# A nanobody against a Sphingomonadales twin-arginine translocation pathway signal protein

The target, twin-arginine translocation pathway signal from Sphingomonadales: MWRRDIAGIADFGVHSSVPRFHFANIEAGTVKSFLVAHGTGSDPEHDGWLNDFSNVPGSNATSRGAYVTYEWYKGKYGTSIRLGGLDDDNSNALPRYIVAHPAEYATKAHVEKWGRLGRSNGCFAMDPADFNEALWHLSGGRLLYADKLGIG

The starting nanobody, numbered sequentially like the target: QVQLVESGGGLVQAGGSLRLSCTASGRNFRILSMAWFRQAPGKERDRVSAINLITGETWYHDSVKGRFTISRDNAKNTVYLQMNSLKPEDTAVYYCAAVARDLDNPSVVRQYWGQGTQVTVSS

Modelled complex:
């Protein structure tokens, strides 16, 4: 069996200022939640609420669906994780260079100043203070699921 | 914890107006953003309008632009949705959502929902 559990769940039905990227520790029975930005194409008026997902190359939008994580690498933003799409709605993730990466616009300080996060080009951009812990959850062959969950 | 209470829903003829209110109450919090959502039977909950209380910026879904206006009374922790030129397609349960910081534990920011208020627009 390639994988048995989901490493992370991003709930884009929640405003960007709220920790909405959830990581479960199944053995400990706990959940930790972190900030995560969405793409400019998903929130063109920049109000912190995701409007639409898109798989279209060049849209700069977040894509919904299941992702598989690849190995981490050292990129422009520091250590980053490439993501492959497992659904029709995110099948272009790898050729679109969708990754999880740290970003200064995805920090708690950014929320204090602006009331929402900045936006990525469709990547899962996270607070650098949280990202090293997220790397342990997301390293190599893990599942990440992104959607609007619950009532949002 | 923050509680949200909506009011102002009801039955109105097409072309008419309603004003919805959403009041936030609770212990030692600050509202960062508030929004109105609506959900018609069998449909997903859609965002109708929002206001960022840090920047003052507002947002409207295209289907309501020019007809609906969001406003606030910060002293009362209340936002309003003035709904004019109502159409039968506006019929839904309207929900208030708020994003609030816990001032006793400022690293905690949470999203809260009201119970909803029914708006019915007859043709």
């Amino acid at each position: 069996m390639w994988r048995r559990d989901i490493a992370g769940i991003a709930d884009f039905g929640v405003h960007s200022s709220v920790p909405r990227f959830h990581f479960a520790n199944i053995e400990a029975g706990t959940v930790k939640s972190f900030l995560v930005a969405h793409g400019t194409g998903s929130d063109p008026e920049h109000d912190g609420w995701l409007n639409d997902f898109s798989n279209v190359p060049g849209s700069n939008a977040t894509s919904r669906g299941a992702y598989v994580t690849y190995e981490w690498y050292k990129g422009k933003y520091g250590t980053s994780i490439r993501l492959g799409g497992l659904d029709d709605d995110n099948s272009n993730a790898l050729p679109r260079y969708i990754v999880a990466h740290p970003a200064e616009y995805a920090t708690k300080a950014h929320v204090e100043k602006w009331g929402r996060l900045g936006r990525s080009n469709g990547c899962f951009a996270m607070d650098p203070a949280d990202f090293n812990e997220a790397l342990w959850h997301l390293s190599g062959g893990r599942l990440l699921y992104a959607d609007k969950l619950g009532i949002g | 914890q923050v509680q949200l209470v909506e009011s102002g829903g009801g039955l109105v003829q097409a072309g008419g107006s309603l004003r919805l209110s959403c009041t936030a109450s609770g212990r030692n919090f600050r509202i960062l953003s508030m929004a109105w959502f609506r959900q018609a039977p069998g449909k997903e909950r859609d965002r109708v309008s929002a206001i960022n209380l840090i920047t003052g910026e507002t947002w409207y879904h295209d289907s309501v632009k020019g007809r609906f206006t969001i406003s606030r009374d910060n002293a009362k922790n209340t936002v309003y949705l003035q709904m004019n030129s109502l159409k039968p397609e506006d019929t839904a349960v309207y929900y208030c959502a708020a994003v609030a910081r816990d001032l006793d534990n400022p690293s905690v920011v949470r999203q809260y929902w009201g119970q909803g208020t029914q708006v019915t627009v007859s043709s």

Every structure and binding effect here is computed rather than measured, and any could be mistaken.

## R30K/L32Y

Once we adopt R30K/L32Y, the binder is predicted to hold the target more tightly. Both changes lie in CDR1. R30 has no lasting partner, whereas K30 forms a salt bridge with the target's E112. L32 only grazes the target, whereas Y32 rests against its V111 and G115 and hydrogen-bonds to E112. A ring tipped with a hydroxyl seems to suit this helix end, though we cannot divide the credit between the changes. This becomes the running best.

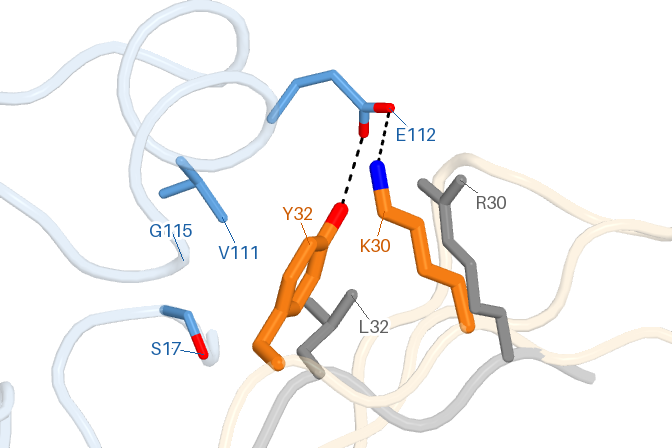
R30K/L32Y near target residues V111, E112 and G115, with old side chains gray, new ones orange and the target's residues blue. The close-ups each come from a single predicted structure, whose polar contacts are dashed; the text goes by what most predictions agree on, which may be fewer bonds.

## Y32H/V99S

Y32H/V99S on the target: probable impairment. H32 still meets the target's V111 and G115, but the hydrogen bond to E112 disappears, as do the salt bridges from the binder's K30 and R101. In CDR3, S99 gives up valine's contact with the target's W49 and hydrogen-bonds to its S17. That bond apparently cannot repay the losses, and we keep the running best.

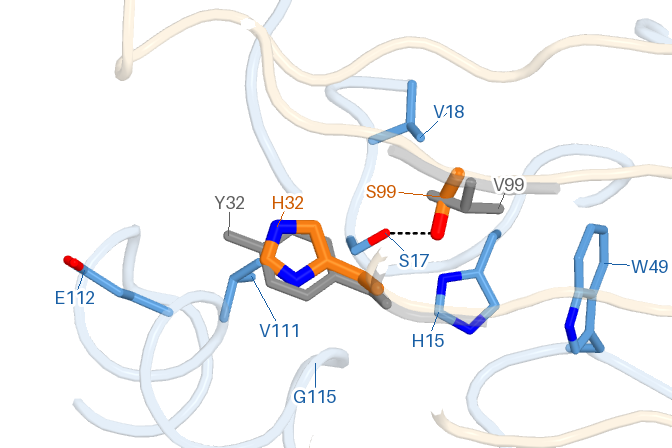
Y32H/V99S with target residues H15, S17, W49, V111, E112 and G115.

## S33G/A35G

S33G/A35G renders the binder far less potent at binding, by prediction. In CDR1, S33 touches the target's H15 and hydrogen-bonds to its W49, while A35 lies against that same tryptophan. The glycines scarcely reach it. Other binder residues gain contacts with W49, but removing these side chains probably leaves a gap and loosens the backbone. We discard the variant.

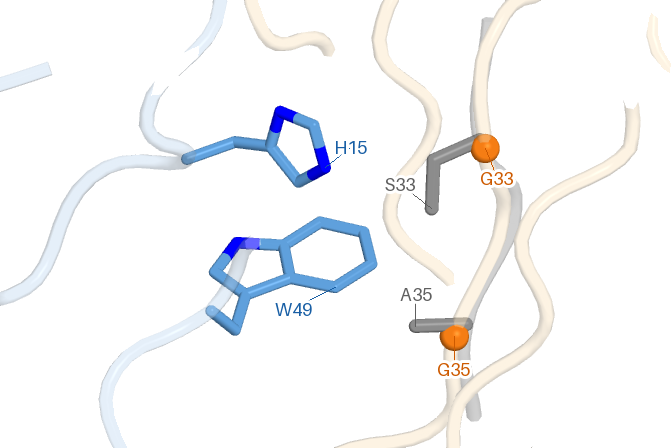
S33G/A35G beside the target's H15 and W49.

## E57Q/V99E

Looking at E57Q/V99E, the predicted binding verdict is strongly unfavorable. The variant cannot be placed reliably, so we have only the old contacts to reason from. Glutamine removes the charge that lets E57, in CDR2, pair with the target's R116. Glutamate puts a charge where V99 nestles against the target's H15 and W49, plausibly a costly place to bury one. Neither change is kept.

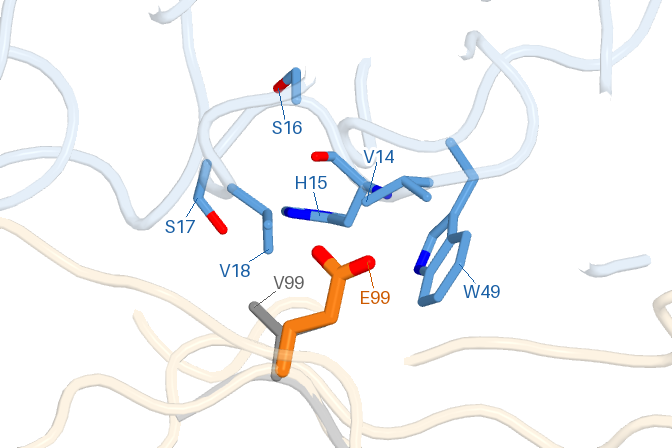
V99E laid onto the earlier design's pose, near the target's H15, V18 and W49.

## I54T/T58P

With I54T/T58P in place, the binder is expected to bind much more loosely. In CDR2, I54 covers the target's W114 and G115, which the smaller, polar threonine hardly touches. T58 only skims the target's E45, but proline may distort the loop, and the binder's T55 and E57 do lose their partners. The running best stands.

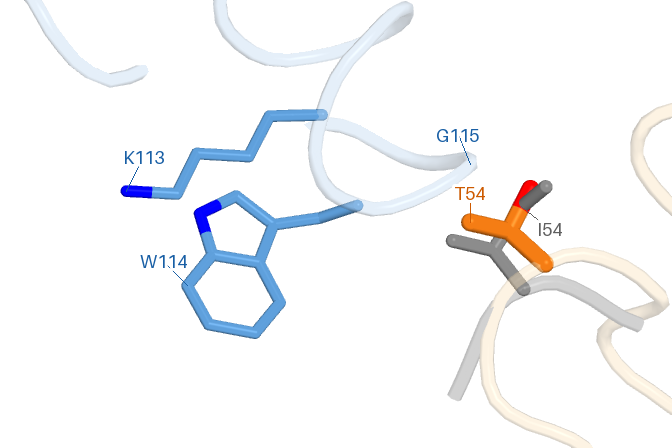
I54T beside the target's K113, W114 and G115.

## Y32F/N52Y

Y32F/N52Y on the target: probable severe impairment. No dependable complex emerges. Phenylalanine lacks the hydroxyl that Y32 offers the target's E112. In CDR2, a bulky tyrosine replaces N52, whose amide hydrogen-bonds to the backbone of the target's W114. Either loss could matter, and we keep neither change.

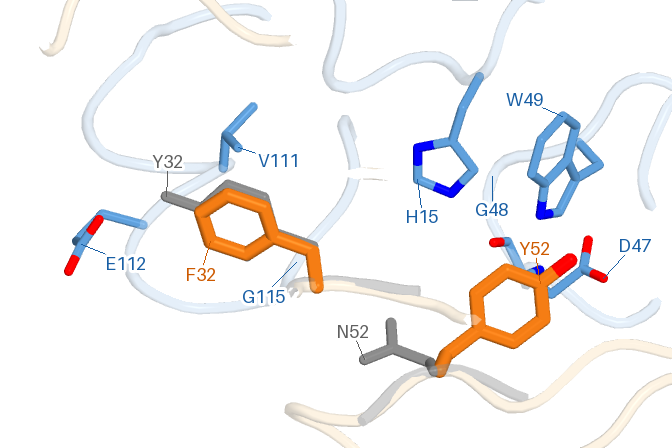
Y32F/N52Y laid onto the earlier design's pose, with the target's W49, V111, E112 and G115.

## Y32L/E57D

Y32L/E57D leaves the binder less potent in the prediction. Back at position 32, leucine merely brushes the target and cannot hydrogen-bond to its E112. The binder's K30 loses its salt bridge too, suggesting that tyrosine helps position it. Aspartate keeps the charge of E57 but, being shorter, seems unable to reach the target's R116. We stay with the running best.

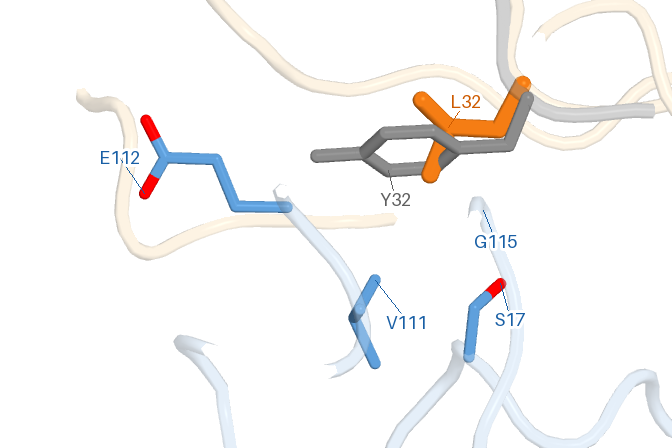
Y32L near the target's S17, V111, E112 and G115.

## S33A/I54V

For S33A/I54V, the computed binding verdict is favorable. A33 trades serine's hydrogen bond for nonpolar contact with the target's W49 and still touches its H15. The binder's A50 now meets W49 as well, and its Q111 hydrogen-bonds to it. V54 preserves the contact with the target's W114 and G115. Valine is about the size of the threonine we tried earlier, so nonpolar character may count here. Both changes enter the running best.

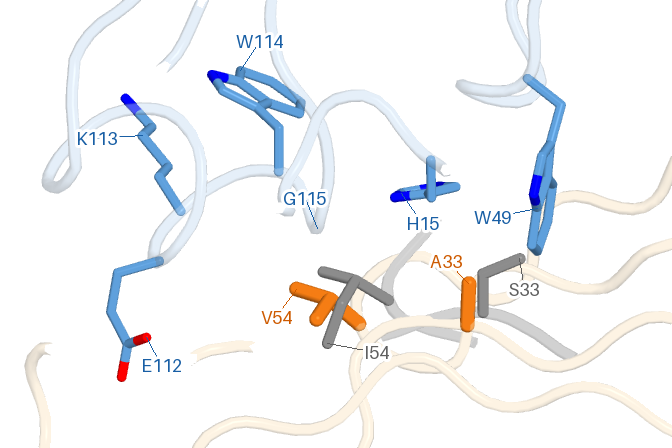
S33A/I54V with the target's H15, W49, W114 and G115.

## Y32R/N52T/Q111K

Once Y32R/N52T/Q111K is introduced, modelled binding is far looser. The binder has no trustworthy placement. Arginine might in principle pair with the target's E112, but it lacks tyrosine's ring, and threonine may be too short to bond to the target's W114 backbone. In CDR3, lysine cannot reproduce the amide of Q111, which hydrogen-bonds to the target's W49 and H15 backbone. We set the variant aside.

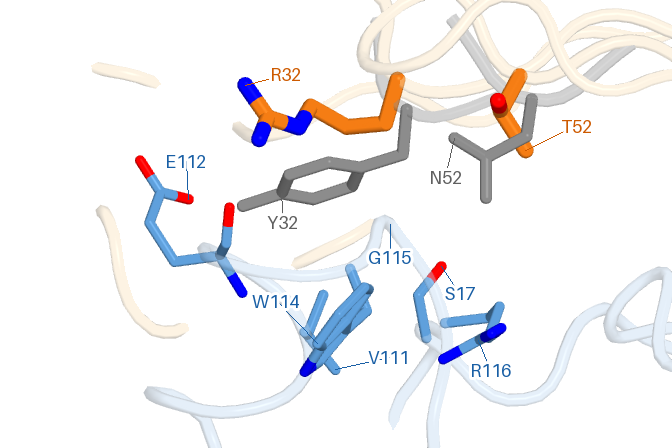
Y32R/N52T laid onto the earlier design's pose, near the target's V111, E112, W114 and G115.

## N52M/V54Y

N52M/V54Y on the target: probably a large impairment. The binder docks differently, with M52 against the target's I6 and I9, and Y54 against its D147 and L149. Both positions have left the target's W114, perhaps because the larger side chains no longer fit there and methionine cannot replace asparagine's hydrogen bond. The running best is unchanged.

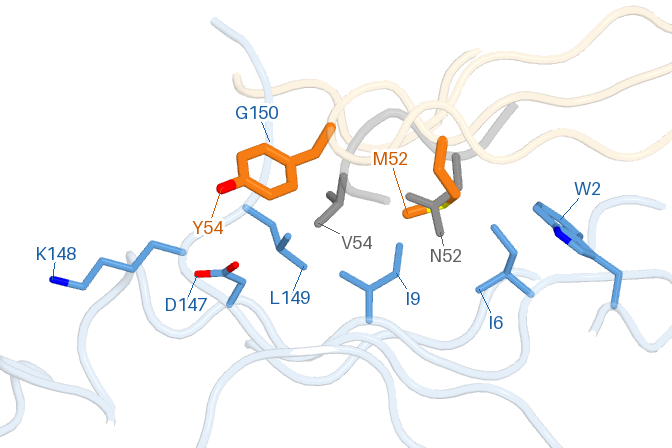
N52M/V54Y with the old binder laid onto the new pose, beside the target's I6, I9, D147 and L149.

## N28T/A33Y/D104S

N28T/A33Y/D104S makes the binder more potent, according to the prediction. Y33 keeps alanine's contacts with the target's H15 and W49, extends to its D47, G115 and R116, and hydrogen-bonds to the D47 backbone. The ring thus spans separate target loops. Binder positions 28, in CDR1, and 104, in CDR3, make no lasting contact before or after. Tyrosine is therefore the likeliest explanation, although it is never tested alone. We carry all three changes into the running best.

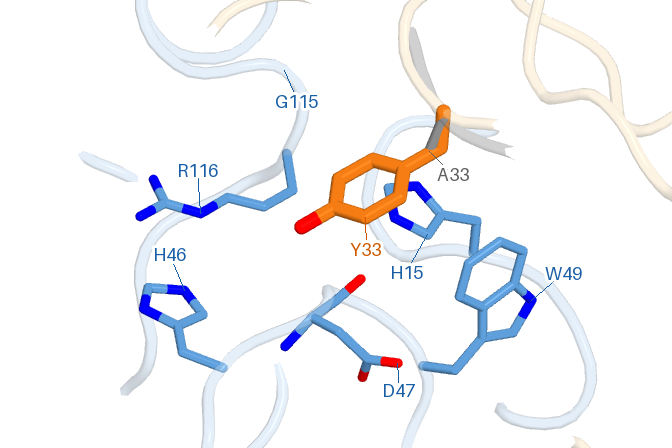
A33Y among the target's H15, D47, W49, G115 and R116.

## V54F/E57Y

Looking at V54F/E57Y, we get a very unfavorable binding prediction. V54 sits against the target's W114 and G115, while E57 by now only grazes its R116. Neither new ring finds a stable partner. The binder shifts, and its K30 and Y32 lose their bonds to the target's E112. CDR2 may lack room for this much bulk, and we drop the variant.

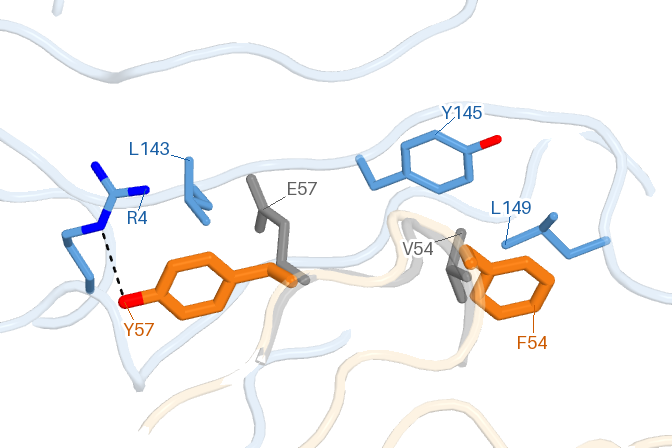
V54F/E57Y with the old binder laid onto the new pose, near the target's R4, L143, Y145 and L149.

## T55Y/E57L/R110D

After T55Y/E57L/R110D, the binder is predicted to grip much more weakly. We get no reliable structure. T55, in CDR2, leans on the target's W114, where tyrosine may be too large. E57 and R110, the latter in CDR3, only skim the target, so their contacts explain little. None of the changes is kept.

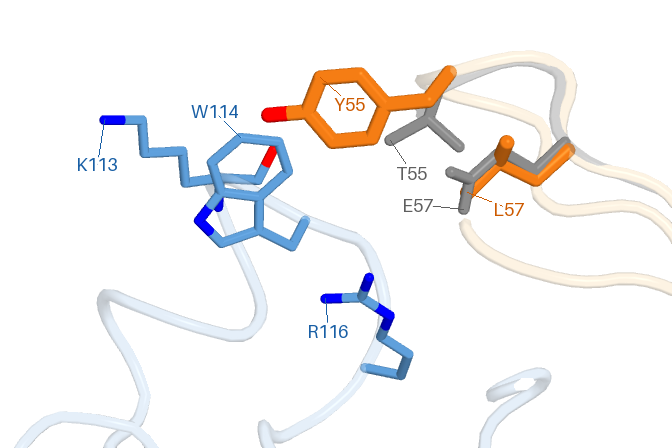
T55Y/E57L laid onto the earlier design's pose, with the target's K113, W114 and R116.

## Y32I/T55L/Q111L

Y32I/T55L/Q111L on the target: probable major impairment. This variant cannot be docked with confidence either. Isoleucine forfeits the bond from Y32 to the target's E112, and L111 cannot make glutamine's bonds to its H15 and W49. L55 adds bulk beside the target's W114. Greasy side chains seem poor substitutes for these polar ones, so the running best stays.

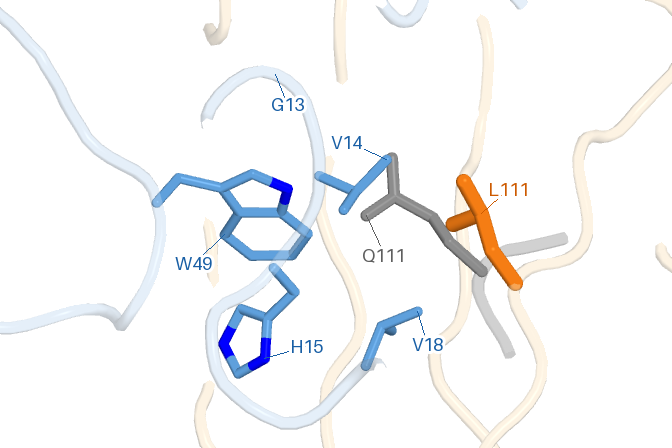
Q111L laid onto the earlier design's pose, near the target's V14, H15 and W49.

## N52G/R101N

N52G/R101N renders the binder much less potent in the model. G52 loses the hydrogen bond to the target's W114 backbone, and N101, shorter than arginine and uncharged, loses the salt bridge from CDR3 to its E112. The binder's Y33 also gives up its hydrogen bond, and T55 leaves W114. Those lost bonds may have steadied their neighbors. We discard this variant.

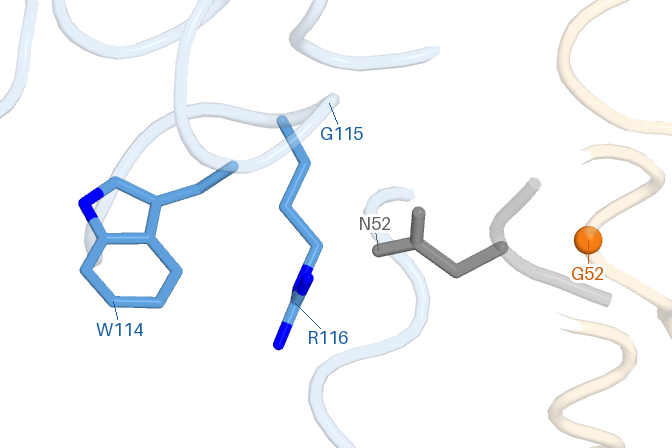
N52G beside the target's W114, G115 and R116.

## What this target wants from a binder

The best design overall carries N28T/R30K/L32Y/S33Y/I54V/D104S. It is predicted to bind far better than the start, with a confidently modelled interface.

Its sequence: QVQLVESGGGLVQAGGSLRLSCTASGRTFKIYYMAWFRQAPGKERDRVSAINLVTGETWYHDSVKGRFTISRDNAKNTVYLQMNSLKPEDTAVYYCAAVARDLSNPSVVRQYWGQGTQVTVSS

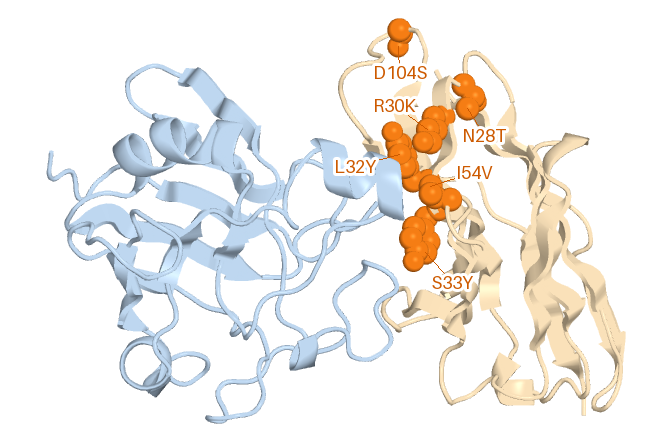
The whole final complex, with the target pale blue, the binder pale orange and side chains that differ from the start as orange spheres.

The predictions favor enclosing the target's W49 with nonpolar surface, supplied by the binder's Y33, A35, F37, A50 and V99. Position 33 has room for a ring that reaches neighboring loops, while the binder's Q111 contributes an amide that bonds to the target's W49 and H15 backbone.

At the target's helix end, they favor tyrosine at binder position 32, with positive K30 and R101 joining it around the target's E112. Beside the target's W114, they favor compact CDR2 side chains: N52 for the backbone hydrogen bond, nonpolar valine or isoleucine at 54, and T55. The binder's R47, W59 and K65 engage the target's acidic E45 and D47, though no variant tests them.

The predictions disfavor glycines next to the target's W49, polar or charged residues at binder position 99, bulk or proline in CDR2, and replacing Y32, N52 or Q111 in the binder. Since every variant combines changes, each of these preferences remains an inference.